Swapping residues in an antibody against mannose-1-phosphate guanylyltransferase 1

The starting design is an antibody Fv that sits across a set of loops on a bacterial enzyme, mannose-1-phosphate guanylyltransferase 1, touching it with both the heavy chain (HC) and the light chain (LC). All structures and binding effects here are model predictions, so experiments might tell a different story.

The target sequence: MARRGDSQQVRQVVKQLRDAGRKEAVEHTTGYRPWGEYVVLSEGERHKIKRITVVPGQRLSLQMHYHRSEHWVVVRGTARVTIGDEVRFVHENESAFVPKSTKHRLENPGKIPLEIIEVQNGEYLEEDDIIRFEDIYGR

The starting design: VH: QVQLVQSGAEVKKPGSSVKVSCKASGYTFTDYFIHWVRQAPGQGLEWIGVINPENGDAAYNQKFKGRATITADKSTSTAYMELSSLRSEDTAVYYCARKGRINGKPTPILAVWGQGTLVTVSS VL: QIQLTQSPSSLSASVGDRVTITCSASSSISILYWYQQKPGKAPKAWIYKNSNLASGVPSRFSGSGSGTDYTLTISSLQPEDFATYYCQQNNDGDFTFGGGTKVEIK

Modelled complex:
Amino acid sequence: MARRGDSQQVRQVVKQLRDAGRKEAVEHTTGYRPWGEYVVLSEGERHKIKRITVVPGQRLSLQMHYHRSEHWVVVRGTARVTIGDEVRFVHENESAFVPKSTKHRLENPGKIPLEIIEVQNGEYLEEDDIIRFEDIYGR
Amino acid sequence: QVQLVQSGAEVKKPGSSVKVSCKASGYTFTDYFIHWVRQAPGQGLEWIGVINPENGDAAYNQKFKGRATITADKSTSTAYMELSSLRSEDTAVYYCARKGRINGKPTPILAVWGQGTLVTVSS
Amino acid sequence: QIQLTQSPSSLSASVGDRVTITCSASSSISILYWYQQKPGKAPKAWIYKNSNLASGVPSRFSGSGSGTDYTLTISSLQPEDFATYYCQQNNDGDFTFGGGTKVEIK
């Protein structure tokens, strides 16, 4: 299942962000997509933290990243995740790890919005570090 | 010295297939994706697809999905691109390429290119 | 798929001229790359991440732009700069190239 040590670290980061209440006037980057949206919550040299919201019944494309890994923590709803060749459900307050160069997909099979906290780690975190294996939302 | 060396020119008939090889040397083959790009005579560059040589996962430009097959052989440090059901408009120079690094950090620009393989499709 | 439109498709210029090549994206992107290609040769990485010169690229080259509009500029054209220049992007997983701009001797 999820790596316990990695999962605990990610969950602690999510808790700290909630508890702090985000008091400074910080502009967050929001991206809108056919499947929902994401908000960049924090960004540093080797990390980026996003909140991702997936509309019921929608999914991100099957994709992979060359230079980053990702930790996903489900904070609302249930995710159906693909990581490599494995497909499984990740329930609220559970987590998953996506290694570098590993194909993956996040899907909301449920009837309520799926919310996850995604922690990206790696040496290159720009948005052009992506390969897509499918084009489910057109071109 | 980092190198990508491709197989030689080929002449093919319409309806046949071609398989171009790309042998890597001077680096750890499985550490970098291999991209394939083609260029028809007098035309621009067109991306075909990419492979992760470590696990064999490949992704394709939708235009070539169903006709292109990209593979890699770790034991020989060689990537392959096969294009089936060839047409005259597939006449092009086919390149393999990989991304580079600047000051030890990756950049997504294709910085290392093979010499190109001319594939001519004619009756 | 994000389309890149380069303009002009070709141009003739003299040594010493200032040359500007444009690349327009069909939707907003954040990162663009440029390649130089000479006849019979593979493309060379030229400018990465909008404005950074690849190793060995002379300082007379510059890149700029954001959103949908990007440029490559040669401040004082030299004989070795006659080539075709391609822009390229792979934001959001789509690898696309511009159609190229051929720079020829006037």
């Amino acid at each position: 299942m999820a790596r316990r040590g990695d999962s605990q670290q990610v969950r602690q980061v999510v808790k700290q962000l909630r508890d702090a209440g985000r008091k400074e006037a910080v502009e967050h980057t929001t991206g809108y997509r056919p499947w929902g949206e994401y908000v960049v919550l924090s960004e540093g040299e080797r990390h980026k933290i996003k909140r991702i919201t997936v509309v019921p019944g929608q999914r991100l494309s099957l994709q992979m990243h060359y230079h980053r890994s990702e930790h996903w923590v489900v904070v609302r709803g249930t995710a159906r995740v693909t990581i490599g060749d494995e497909v499984r459900f990740v329930h609220e307050n559970e987590s998953a790890f996506v290694p570098k160069s590993t194909k993956h997909r996040l899907e909301n099979p449920g009837k309520i919005p799926l919310e996850i906290i995604e922690v990206q780690n790696g040496e290159y975190l720009e948005e052009d570090d992506i390969i897509r294996f499918e084009d489910i939302y057109g071109r | 010295q980092v190198q990508l060396v491709q197989s030689g020119a080929e002449v093919k008939k319409p309806g046949s297939s071609v398989k171009v090889s790309c042998k890597a040397s001077g680096y750890t083959f499985t550490d970098y994706f291999i991209h394939w790009v083609r260029q028809a005579p007098g035309q621009g560059l067109e991306w075909i697809g990419v492979i992760n040589p470590e696990n064999g996962d490949a992704a394709y430009n939708q235009k070539f999905k169903g006709r292109a097959t990209i593979t890699a052989d770790k034991s020989t440090s060689t990537a392959y691109m096969e294009l089936s059901s060839l047409r005259s408009e597939d006449t092009a120079v086919y390149y393999c390429a990989r991304k580079g690094r600047i000051n030890g950090k990756p950049t997504p620009i294709l910085a290392v290119w093979g010499q190109g393989t001319l594939v001519t499709v004619s009756s | 798929q994000i389309q890149l439109t380069q303009s002009p498709s070709s141009l003739s210029a003299s040594v010493g001229d200032r040359v500007t090549i444009t690349c327009s994206a069909s939707s907003s992107i954040s990162i663009l790359y440029w390649y130089q290609q000479k006849p019979g040769k593979a493309p060379k990485a030229w400018i990465y991440k909008n404005s950074n010169l690849a190793s060995g690229v002379p300082s007379r080259f510059s890149g700029s732009g954001s959103g949908t509009d990007y440029t490559l500029t040669i401040s004082s054209l030299q004989p070795e700069d006659f080539a075709t220049y391609y822009c390229q992007q792979n934001n959001d997983g789509d690898f696309t190239f511009g159609g190229g701009t051929k720079v020829e001797i006037k």

Numbering runs sequentially along each chain. Antibody residues are marked HC or LC, and unmarked residues belong to the target.

On one side of the interface, HC F33, HC V50 and HC A59 cover a largely hydrophobic patch made of M64, Y66, I131 and F133, with HC D57 meeting K103 beside it. On the other, CDR-H3 and the light chain face an acidic stretch, where HC R101 pairs with E123 and LC Y33 hydrogen-bonds to D128. Each design is built on the best one so far, called the reference, and compared with it.

1. What's the predicted binding outcome of HC D57I? A large reduction. In the reference, this CDR-H2 aspartate rests against K103 and F133 and forms a salt bridge with the lysine. Isoleucine has no charge to offer K103, which is a likely reason for the drop, though the new complex is too uncertain to show where its side chain goes.

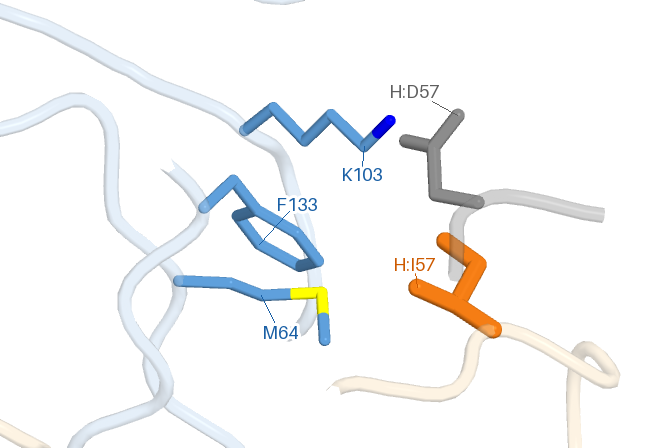
HC D57I beside M64, K103 and F133, with the old side chain in gray, the new one in orange and target residues in blue. In every panel, a dashed line is a polar contact in that particular model; the text goes by what most predictions agree on, which may be fewer bonds.

2. Could LC I31K cost the binder some of its grip on the target? Yes, the predicted grip loosens. The CDR-L1 isoleucine lies against E126 and D128, so a positive charge looks like a natural partner. The lysine design has no reliable placement to inspect, but one reading is that the isoleucine's packing is worth more than a flexible, charged side chain.

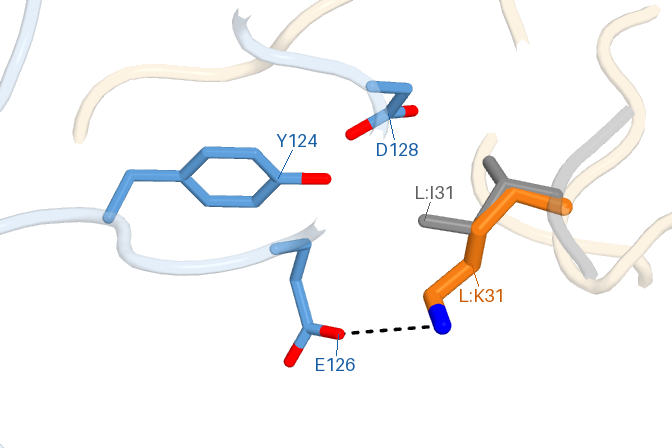
LC I31K with Y124, E126 and D128.

3. Were the binder to carry HC A58M, how would it fare against the target? It is expected to do far worse than the reference. This CDR-H2 alanine only grazes F133. Methionine may be too bulky for the loop to keep its shape, but with no dependable structure for this design, the contacts leave the loss unexplained.

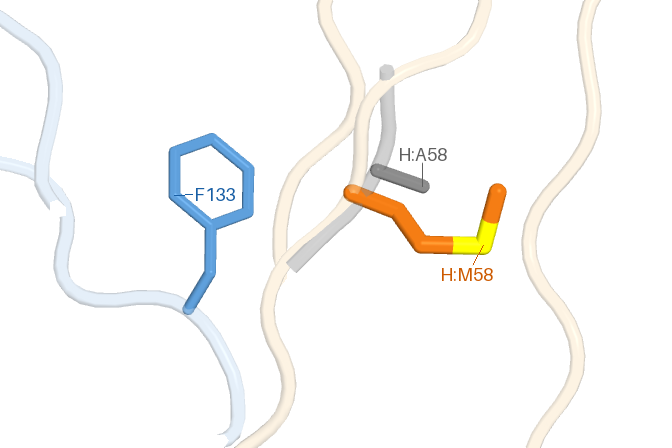
HC A58M next to F133.

4. Does LC N91D bring about stronger binding than the reference has? No, predicted binding weakens sharply. The CDR-L3 asparagine brushes E127 and D128, and aspartate keeps its shape while adding a negative charge. Repulsion from those acidic neighbours is a plausible cause, although how this design would sit is unclear.

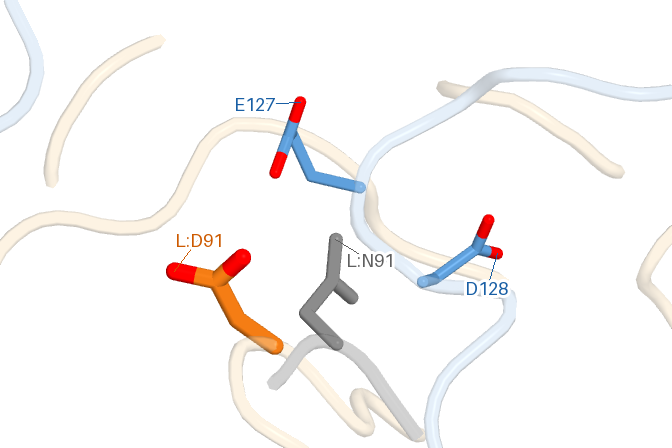
LC N91D near E127 and D128.

5. Where does HC P106I stand in terms of binding the target? Behind the reference, as computed. The CDR-H3 proline nestles against H67, E123 and Y124. Isoleucine adds branched bulk and frees the backbone from proline's ring, and either could disturb the fit, though no trustworthy arrangement emerges to check. The starting design is still the reference.

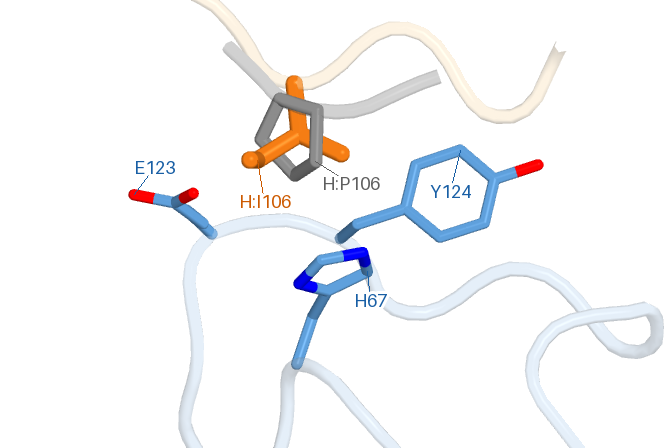
HC P106I with H67, E123 and Y124.

6. What comes of making HC P106A and HC P108M together? A large improvement in predicted binding. In CDR-H3, HC A106 keeps the old proline's contacts with H67 and E123 but lets go of Y124. HC M108 lies along Y124 and D128, as its predecessor did, and also reaches D129. A long, pliable side chain may follow this surface better, and removing the prolines may let the loop settle, but this design cannot divide the credit. Both swaps are carried forward.

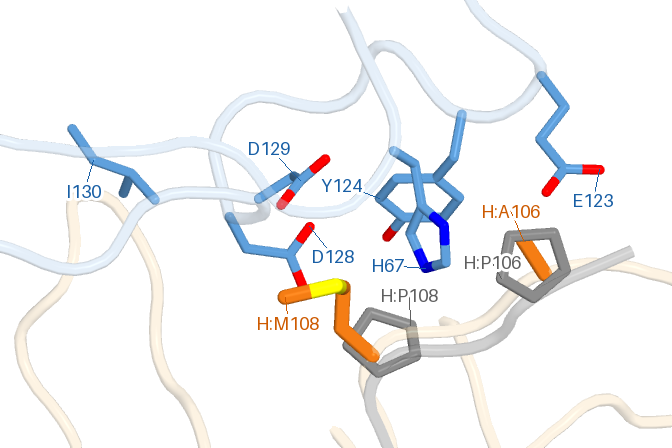
HC P106A and HC P108M among H67, E123, Y124, D128, D129 and I130.

7. Could HC K99L loosen the binder's hold? No, the modelled hold tightens. At the base of CDR-H3, both lysine and leucine press against Y66. Leucine probably suits the aromatic ring better because it offers a hydrophobic surface without bringing a charge into the interface. The gain comes even though LC D92 loses its salt bridge with R132, and this design becomes the reference.

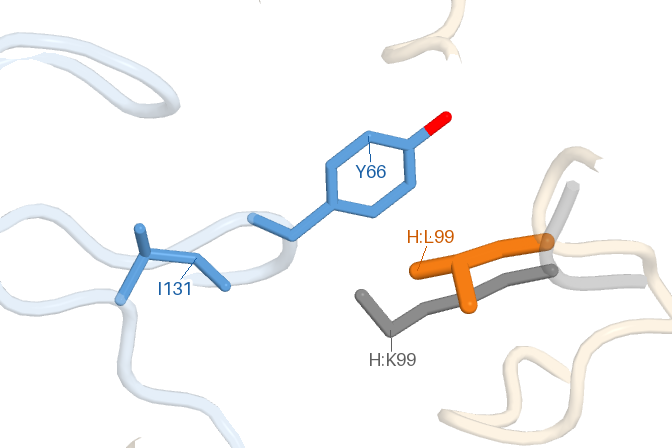
HC K99L beside Y66 and I131.

8. How would the binder fare if it carried LC D92G? Its predicted binding is about on par with the reference. With the salt bridge already gone, this CDR-L3 aspartate holds R132 through a backbone hydrogen bond, and glycine makes the same bond. The side chain seems to add little in this setting. The reference keeps LC D92.

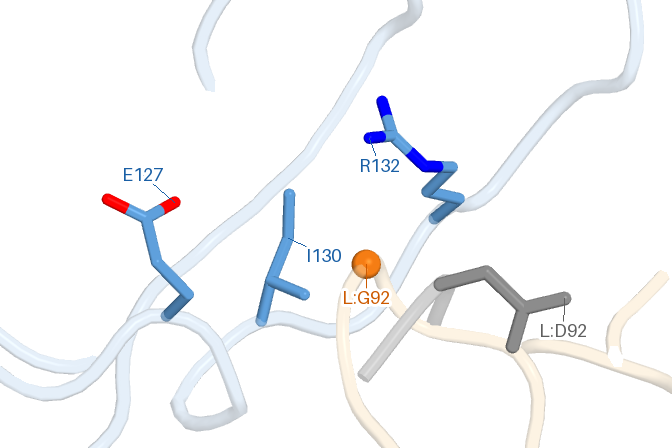
LC D92G with E127, I130 and R132.

9. Does LC N90E make for stronger binding? No, computed binding weakens. The CDR-L3 asparagine hydrogen-bonds to the backbone of D128. Glutamate gives up that bond and puts a negative charge close to the same aspartate, which likely explains the decline. Contacts shift around Y66 too: it gains a hydrogen bond from HC H35 and packing from HC M108, but loses its bond to the HC D31 backbone. The swap is dropped.

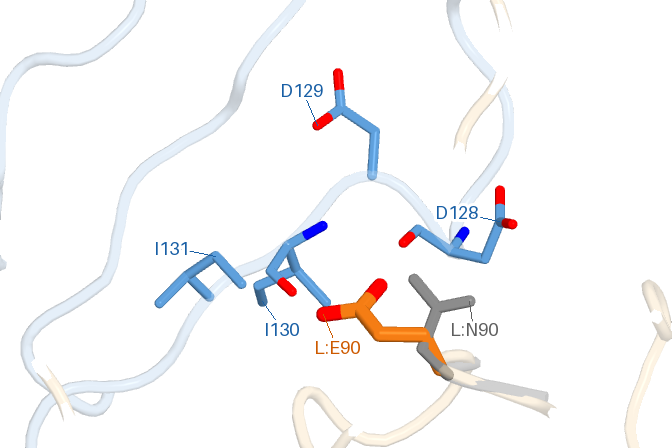
LC N90E alongside D128, D129, I130 and I131.

10. Where does HC N55S land relative to the reference? Ahead of it in predicted binding. Neither asparagine nor serine makes lasting contact with the target from this CDR-H2 position, so no direct interaction explains the gain. Nearby, HC N52 recovers the contact with M64 that it has in the starting design, which suggests that serine helps position the loop. HC S55 joins the reference.

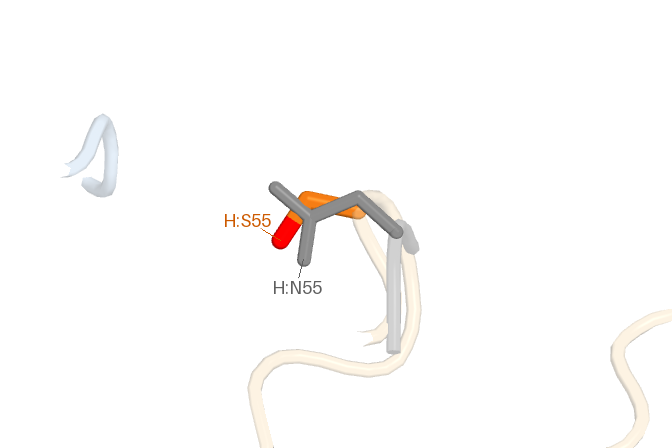
HC N55S, with no target residue close enough to be drawn.

11. What's the outcome of pairing HC A106T with HC M108G? A large reduction in expected binding. Threonine still touches H67 and E123 and even adds a hydrogen bond to E123. Glycine, however, only skims Y124, where methionine covered Y124, D128 and D129. The HC T107 backbone also loses its hydrogen bond to H67, and LC K49 comes away from Y124. Losing the methionine's packing is a plausible cause, but the threonine may share the blame. Neither swap is kept.

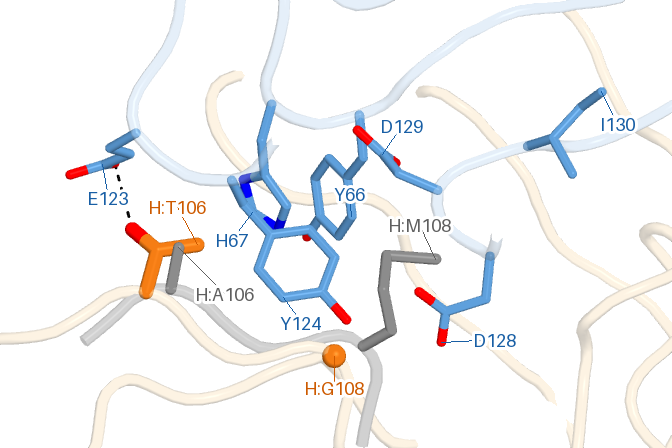
HC A106T and HC M108G amid Y66, H67, E123, Y124, D128 and D129.

12. Could HC A59L cost the binder some grip? Yes, the predicted grip loosens a great deal. The CDR-H2 alanine sits against F133, and leucine extends that contact to I131 and R132. Meanwhile HC V50 parts from I131, HC N52 parts from M64, and the LC D92 backbone loses its bond to R132. The larger side chain appears to wedge its neighbours off the target, so alanine stays.

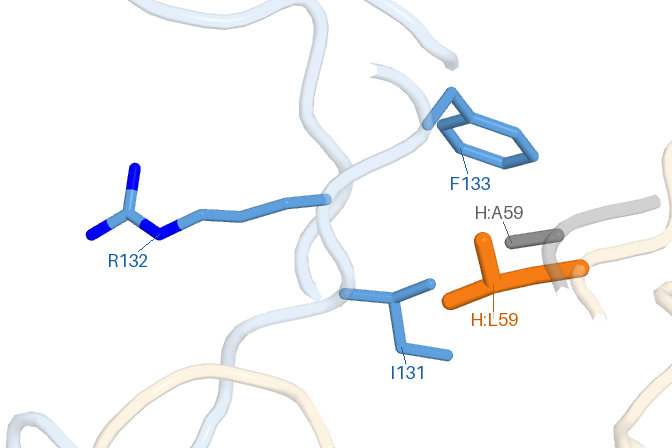
HC A59L with I131, R132 and F133.

13. Were the binder to take a proline back through HC M108P, how would it fare? Worse than the reference, by prediction. Proline touches Y124, D128 and D129 just as methionine does. Elsewhere, LC K49 stops packing against E126, while HC F33 picks up I131 and HC T107 picks up Y124, so the contacts give no clear explanation. Because this swap is made alone, it does indicate that methionine itself contributes, and HC M108 stays.

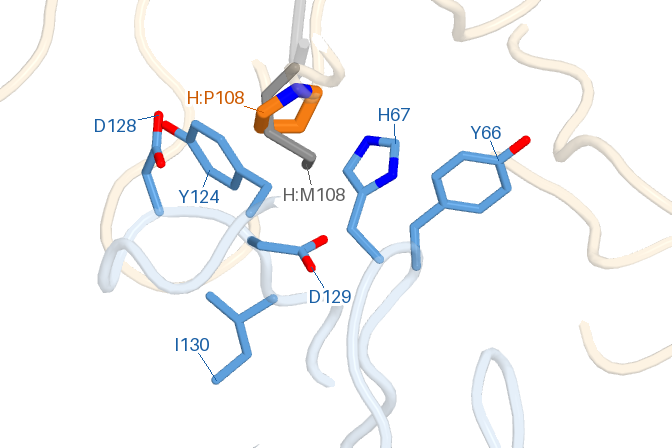
HC M108P among Y66, H67, Y124, D128, D129 and I130.

14. Does HC A106L bring stronger binding than the reference? No, modelled binding weakens. Leucine keeps the alanine's contacts with H67 and E123 and adds Y124, and LC F95 now meets I131. Added contacts do not account for a loss, but isoleucine also falls behind at this position, so a bulky hydrophobic group may sit poorly beside the polar H67 and E123. The reference is unchanged.

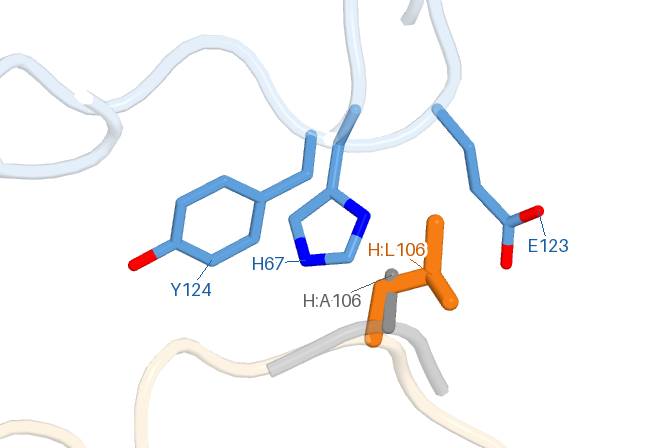
HC A106L beside H67, E123 and Y124.

The best design overall is design 10, which carries HC N55S, HC K99L, HC P106A and HC P108M with an unchanged light chain. It is predicted to bind far better than the starting design, and its interface is modelled with confidence.

Its sequence: VH: QVQLVQSGAEVKKPGSSVKVSCKASGYTFTDYFIHWVRQAPGQGLEWIGVINPESGDAAYNQKFKGRATITADKSTSTAYMELSSLRSEDTAVYYCARLGRINGKATMILAVWGQGTLVTVSS VL: QIQLTQSPSSLSASVGDRVTITCSASSSISILYWYQQKPGKAPKAWIYKNSNLASGVPSRFSGSGSGTDYTLTISSLQPEDFATYYCQQNNDGDFTFGGGTKVEIK

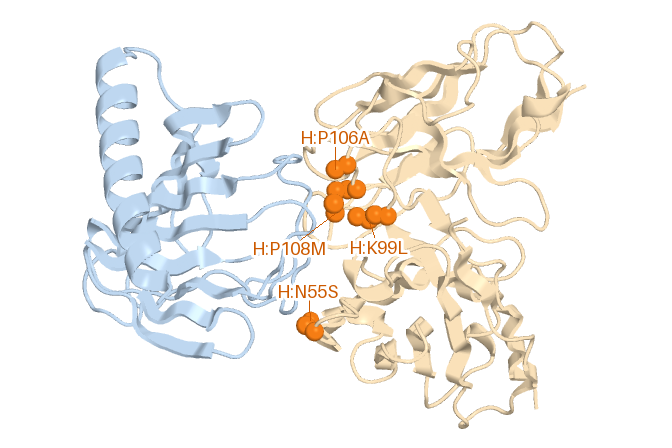
The whole final complex, with the target in pale blue, the binder in pale orange and the side chains that differ from the start as orange spheres.

Around the target's hydrophobic patch, the predictions favor close packing without excess bulk. The aromatic HC F33 covers M64 and Y66, HC V50 meets I131, and leucine is preferred to lysine at HC 99 against Y66. Polar residues secure the edge, with HC N52 bonding to the S101 backbone and HC D57 pairing with K103. Elsewhere in CDR-H2, small side chains come out ahead: serine at HC 55 and alanine at HC 58 and HC 59.

Along the acidic stretch, they favor methionine at HC 108 across Y124, D128 and D129, accompanied by a small residue at HC 106. HC R101 and LC K49 supply positive partners for E123 and E126, while the neutral LC Y33 and LC N90 hydrogen-bond to D128. Opposite charge is not enough everywhere, since isoleucine does better than lysine at LC 31. The changes the predictions warn against are removing the charge at HC 57, adding acids at LC 90 or LC 91, and putting bulky side chains at HC 58, HC 59 or HC 106.